A binder to this site on the DNA-binding domain protein of an Anaerofustis iron-dependent repressor faces mixed chemistry: a helical surface rich in leucine, isoleucine and aromatic rings, bordered by both acidic and basic side chains.

Target: MKNSACSYLQSIYNLKIKSDKVHAIDIAKYMNYSKASVSRAVKNLKKDDYIKVDEDGNINLTSKGYEIAKSIEDKYSFFYSILIEMGIDTNIADSDASSFAYNISCTTFNKLKRNFLKAIIISLLFFYK

Starting minibinder: DEFFRFLRRFFGADGRGSPEDAPRRALRFVARALPRFRDMDDDDRREVRRLYRRLRRAARRRA

The two are predicted to dock like this:
């Protein structure tokens, strides 16, 4: 899956959390993209069965699209938090967390997250002993 | 101490707080990250949650 498709699915996921009705114009405003670019992306996401568009133009994630978008957002949130704690500038942290989330496998992410959190917890246990 | 040095390095870099705040920042980071374990398998979740419960007990004793 291309990074552009990942960013669209992530954006739709976050918009649907805030509202039950999401149209192509909402995506264009949210991402600051042209209507033409969003129209092409929606067409491709629909073709690949990541979204469905009802008769009113309301965009909904399919089960396939939802699971992918949710996984991307979980990865993004974790990496963004790490980068912010390291003192990385917010714009750089946003860009790098997105790149990590779009390109890292679930297998690698799960092992990384588990081991990182275990290391922090164990360190805190020694601190509080 | 290697463990305190690790916490200080990671959580104290640009927080602009005292390096002594690193354990509090680390605890907050863990607390925020735990609800997002849905992508882990069940065994990994159980192990990390067991460790976290021990940590919470230890932190309360030092409060």
């Amino acid at each position: 899956m291309k990074n552009s498709a990942c960013s669209y699915l992530q954006s739709i996921y976050n918009l649907k959390i805030k509202s039950d009705k999401v149209h192509a114009i909402d995506i264009a405003k949210y991402m600051n993209y042209s209507k033409a670019s969003v129209s092409r992306a929606v067409k491709n996401l629909k073709k690949d069965d990541y979204i469905k568009v009802d008769e009113d133009g309301n965009i909904n994630l399919t089960s396939k699209g939802y699971e992918i978008a949710k996984s991307i957002e979980d990865k993004y949130s974790f990496f963004y938090s790490i980068l912010i704690e390291m003192g990385i500038d917010t714009n750089i942290a946003d860009s790098d967390a997105s790149s990590f989330a779009y390109n890292i496998s679930c297998t690698t992410f799960n092992k990384l997250k588990r081991n990182f959190l275990k290391a922090i917890i164990i360190s805190l246990l020694f601190f509080y002993k | 101490d290697e463990f305190f040095r690790f916490l200080r390095r990671f959580f104290g870099a640009d927080g602009r707080g005292s390096p002594e705040d690193a354990p509090r920042r680390a605890l907050r980071f863990v607390a925020r990250a735990l609800p997002r374990f849905r992508d882990m398998d069940d065994d990994d979740r159980r192990e990390v949650r067991r460790l976290y419960r021990r940590l919470r007990r230890a932190a309360r004793r030092r409060a």

The binder has three helices and 63 residues, so every higher residue number below belongs to the target. Each trial mutates the parent sequence, meaning the best design so far. All structures and binding changes here are computational predictions, with no experimental observation behind them.

Trial 1, F4→D + L55→H, is predicted to impair binding. In the parent, F4 on helix 1 rests against target F127, and L55 on helix 3 sits among I121, L124, L125 and Y128. The variant cannot be placed reliably, but polar groups probably suit this greasy patch poorly.

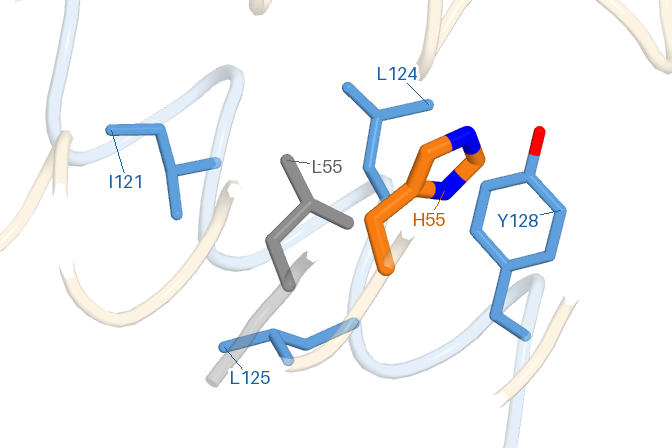
L55→H overlaid on the parent pose, with the old side chain gray, the new one orange, and target I121, L124, L125 and Y128 blue. In every panel, a dashed line is a polar contact in that particular model; the text follows the consensus of the predictions, so the two can differ.

With F29→D + E47→D in trial 2, the modelled interaction gets much weaker. The parent's F29, on helix 2, nestles among target F78, S81, I82, F116, L117 and I120, while E47 pairs with K118. No dependable pose emerges. Burying a carboxylate in place of the ring is a likely cost, though the shorter acid at 47 may contribute.

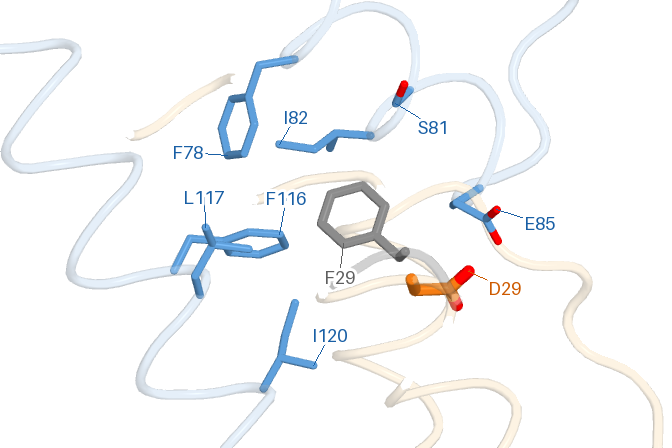
F29→D overlaid on the parent pose, near target F78, I82, F116 and I120.

Trial 3 makes A33→E, and the modelled interaction gets stronger. On helix 2, alanine touches target F78 and L117. Glutamate keeps the F78 contact and forms a salt bridge with K113, a charge pairing that plausibly explains the gain. E33 enters the parent sequence.

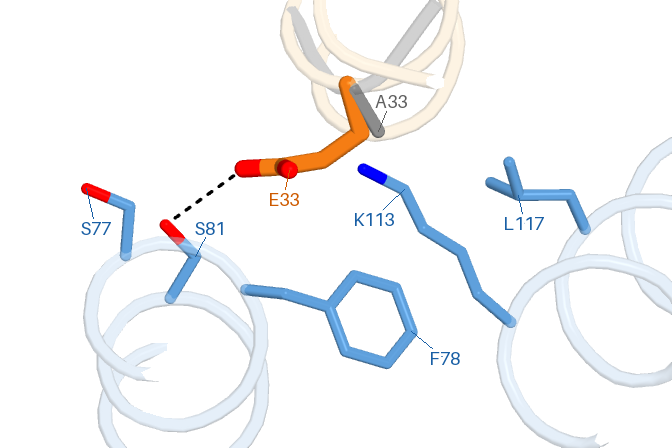
A33→E beside target F78, K113 and L117.

In trial 4, F10→W + A26→L + R62→W weakens the modelled interaction. Position 10 shifts from target F116 to M86, and L26 reaches I120 as well as L124. W62 lies against F127 and Y128 but lacks arginine's hydrogen bonds to the target's terminal backbone. Binder F3 and L7 also lose contacts, so the added bulk may disturb the fit.

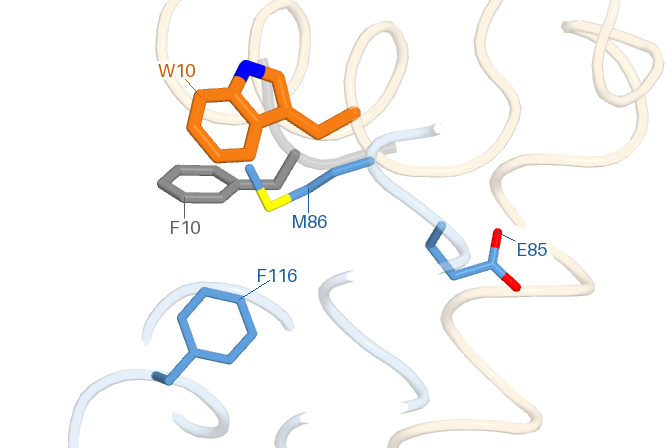
F10→W beside target E85, M86 and F116.

Trial 5, F3→S, leaves predicted binding essentially unchanged. Serine stays against target S123 but gives up the ring's contact with F126, which therefore seems dispensable. The parent keeps F3.

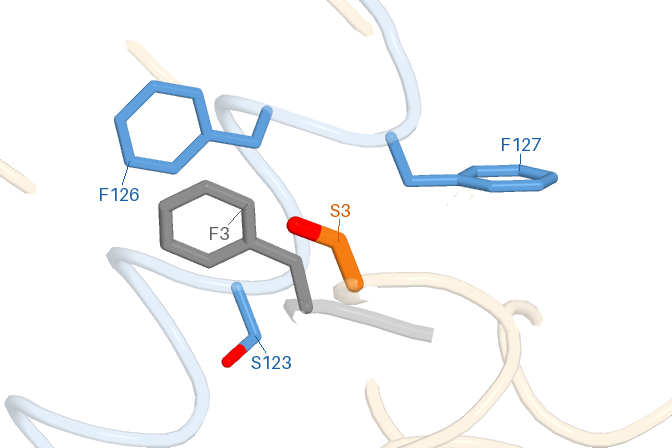
F3→S beside target S123, F126 and F127.

E33→W + Y52→F, trial 6, is predicted to impair binding. Tryptophan spreads over target S77, F78, S81 and L117 but forfeits the K113 salt bridge, while either ring at 52 only grazes I121. This suggests that charge pairing at 33 is worth more than extra covered surface.

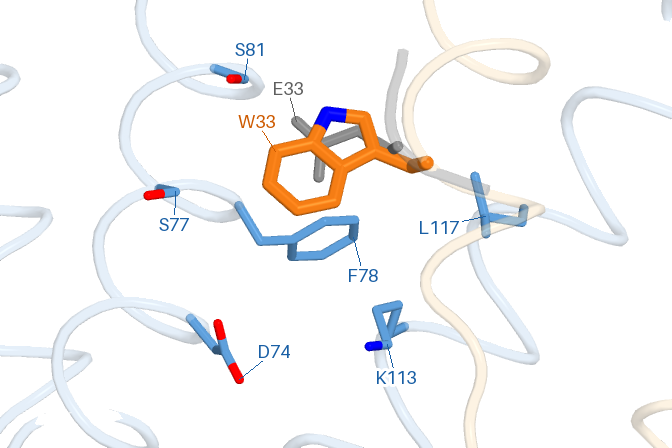
E33→W among target S77, F78, S81, K113 and L117.

Trial 7 combines L34→K + F37→A + L55→K, and the modelled interaction gets far weaker. In the parent, L34 skims target L117, loop residue F37 leans on K113 and R114, and L55 fills its hydrophobic patch. The variant's placement is uncertain, but a lysine in that patch would presumably shed water without finding a countercharge.

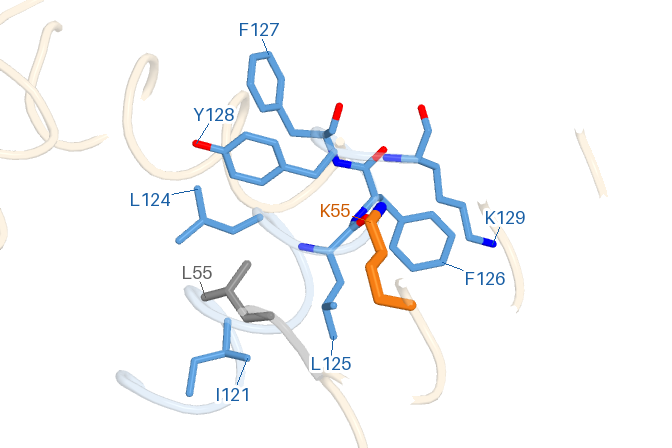
L55→K overlaid on the parent pose, near target I121, L124, L125 and Y128.

For trial 8, F6→Y + F10→L + D44→L, predicted binding declines. Y6 loosens its hold on target A119 and I120, although L10 keeps F116 and adds I120. L44 still touches R114 but cannot form aspartate's salt bridge. Either loss could be responsible.

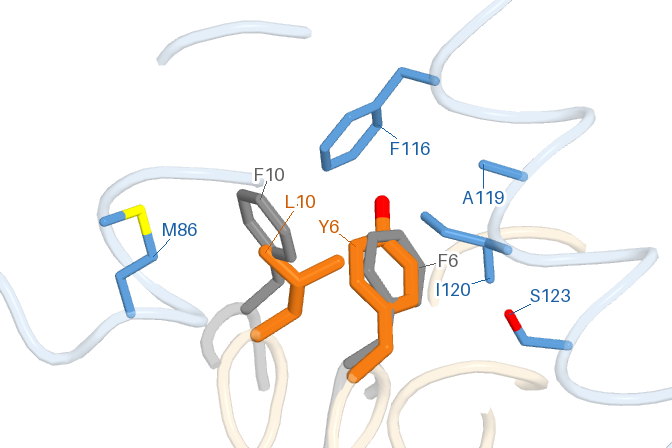
F10→L and F6→Y near target F116, A119 and I120.

Trial 9, F3→H + P23→A, is predicted to improve binding. Histidine retains ring contacts with target S123 and F126 and adds a hydrogen bond to S123. Alanine, like proline, touches F127, and binder F6 gains F116. The benefit may come from the hydrogen bond or a more accommodating helix 2. Both mutations carry forward.

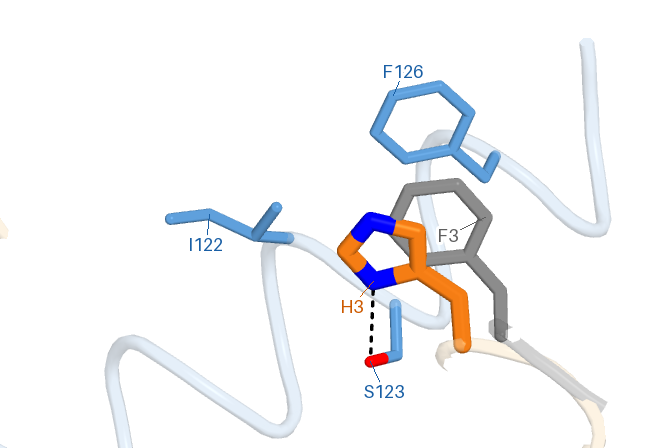
F3→H beside target I122, S123 and F126.

After P19→D + V48→L in trial 10, the modelled interaction is about as strong as before. Position 19 remains at the fringe of target F127, and L48 reaches R114 in addition to K118. Binder L7 gains I120 while H3 loses its hydrogen bond, so the changes may cancel. Neither mutation is kept.

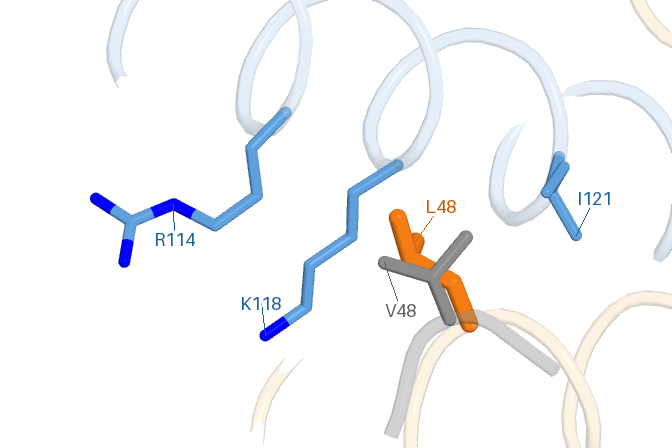
V48→L near target R114, K118 and I121.

Trial 11, F4→M + L27→F + D39→G, strengthens the modelled interaction. M4 preserves the contact with target F127, and position 27 moves from L124 to the Y128 ring. In the loop, where aspartate hardly reaches N110, glycine hydrogen-bonds to it through the backbone. Aromatic pairing and loop flexibility are both plausible contributors, and all three mutations join the parent sequence.

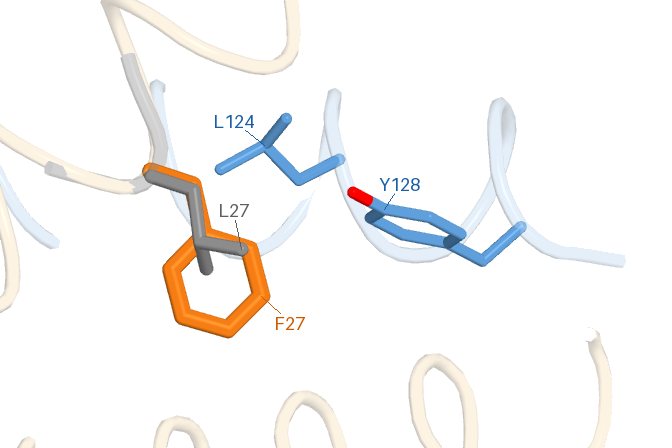
L27→F beside target L124 and Y128.

V30→R, in trial 12, is predicted to impair binding severely. Valine on helix 2 fits against target I120 and I121. Arginine keeps only I121, and binder L55 loses its own contact with that residue. A long, charged side chain apparently disrupts this snug nonpolar junction.

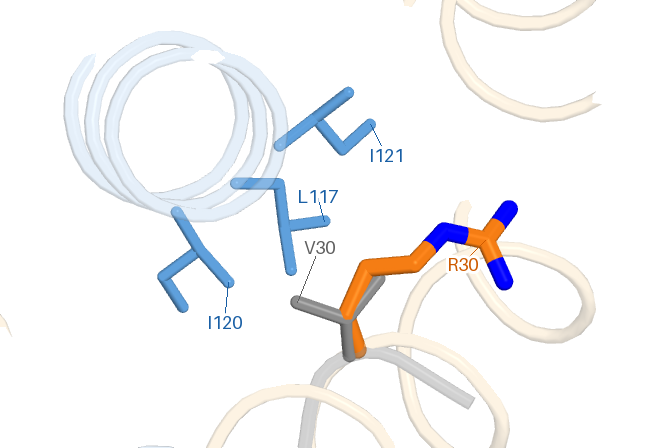
V30→R among target L117, I120 and I121.

Trial 13 introduces R38→D + R54→E + L55→A, and the modelled interaction gets weaker. Loop position 38 trades a salt bridge with target D74 for one with K70, and position 54 stays on L125. A55 retains L125 but abandons I121, L124 and Y128. That lost packing is the likeliest cause, in line with the earlier L55 variants.

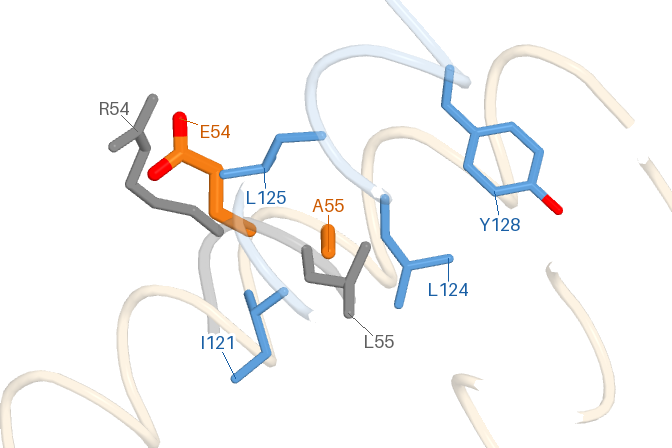
L55→A and R54→E near target I121, L124, L125 and Y128.

In trial 14, F6→I + A23→V + R62→Y makes little difference to predicted binding. V23 extends from target F127 to L124 and Y128, but I6 withdraws from F116 and A119, and Y62 loses the hydrogen bond to F127's backbone. Gains perhaps balance losses, and the parent stands.

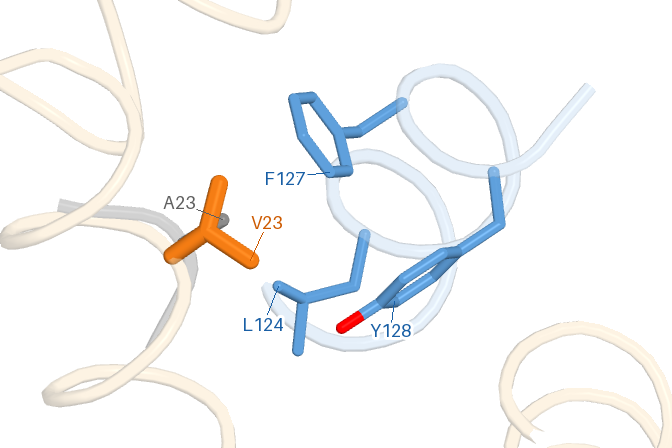
A23→V beside target L124, F127 and Y128.

With F10→Q + R38→M, trial 15, the modelled interaction holds steady. Glutamine keeps the contacts with target M86 and F116, and the residue adds hydrogen bonds to the backbone of I82 and M86. Methionine gives up the D74 salt bridge but also removes a positive charge near K70, possibly an even trade. The parent is unchanged.

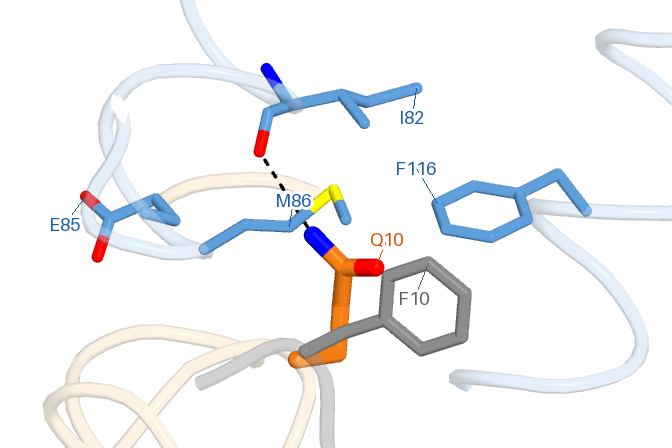
F10→Q among target I82, E85, M86 and F116.

Trial 16, F37→L + R54→E, is predicted to improve binding. Leucine only brushes target K113 and L117, where the ring packs closely, and E54 remains on L125. Binder M40 gains K113 and V48 gains L117, while E47 loses its salt bridge to K118. These contacts do not clearly explain the improvement. Both mutations are kept.

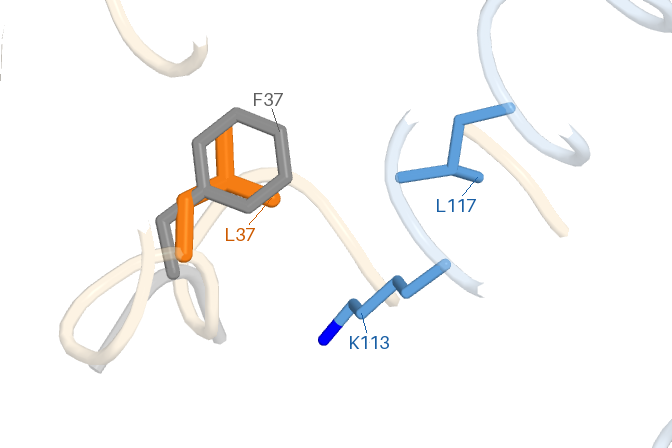
F37→L beside target K113 and L117.

R25→Y in trial 17 makes the modelled interaction weaker. Arginine on helix 2 forms a salt bridge with target E85, which neutral tyrosine scarcely reaches, and binder L7 also loses I120. The missing charge pair is the simplest explanation.

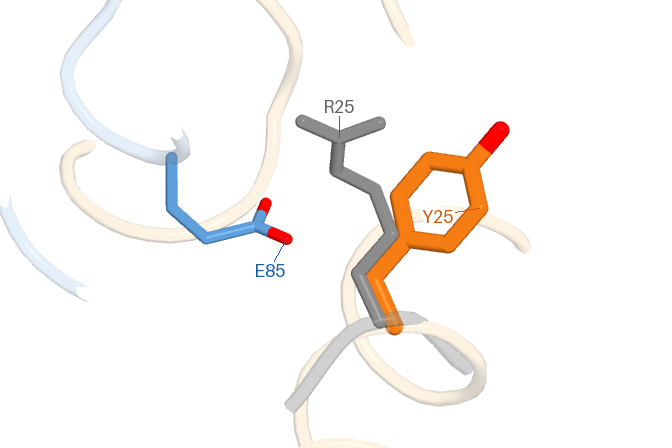
R25→Y beside target E85.

The best design is the one from trial 16, predicted to bind far better than the start. It carries F3→H + F4→M + P23→A + L27→F + A33→E + F37→L + D39→G + R54→E.

Final sequence: DEHMRFLRRFFGADGRGSPEDAARRAFRFVARELPRLRGMDDDDRREVRRLYRELRRAARRRA

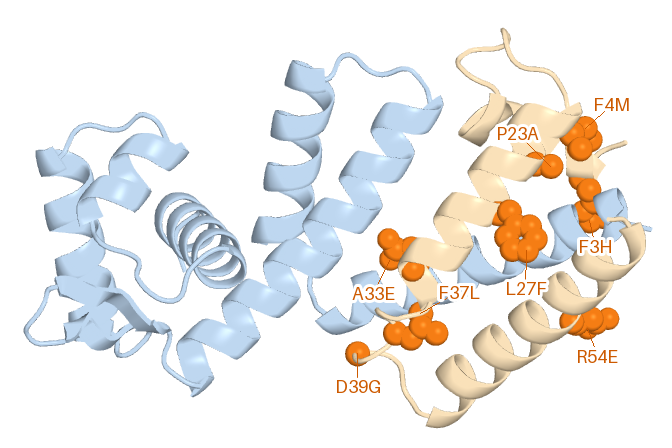
The final complex, with the target pale blue, the binder pale orange and the mutated side chains as orange spheres.

The predictions favor a hydrophobic center: an aromatic F29 between target F78 and F116, a compact V30 against I120 and I121, and a full-sized L55 against L124, L125 and Y128. Charge at these positions, or a smaller side chain at 55, accompanies weaker predicted binding, although only V30 is tested alone.

Around that center, they favor complementary charges, most clearly an acid at binder position 33 for target K113 and a base at 25 for E85. Evidence from combined mutations also supports D44 opposite R114, and possibly the hydrogen bonds of H3 and G39. Positions 3 and 10 tolerate some polar side chains. The changes to avoid are putting charge into the nonpolar core and replacing the salt bridges at 25 and 33 with aromatic bulk.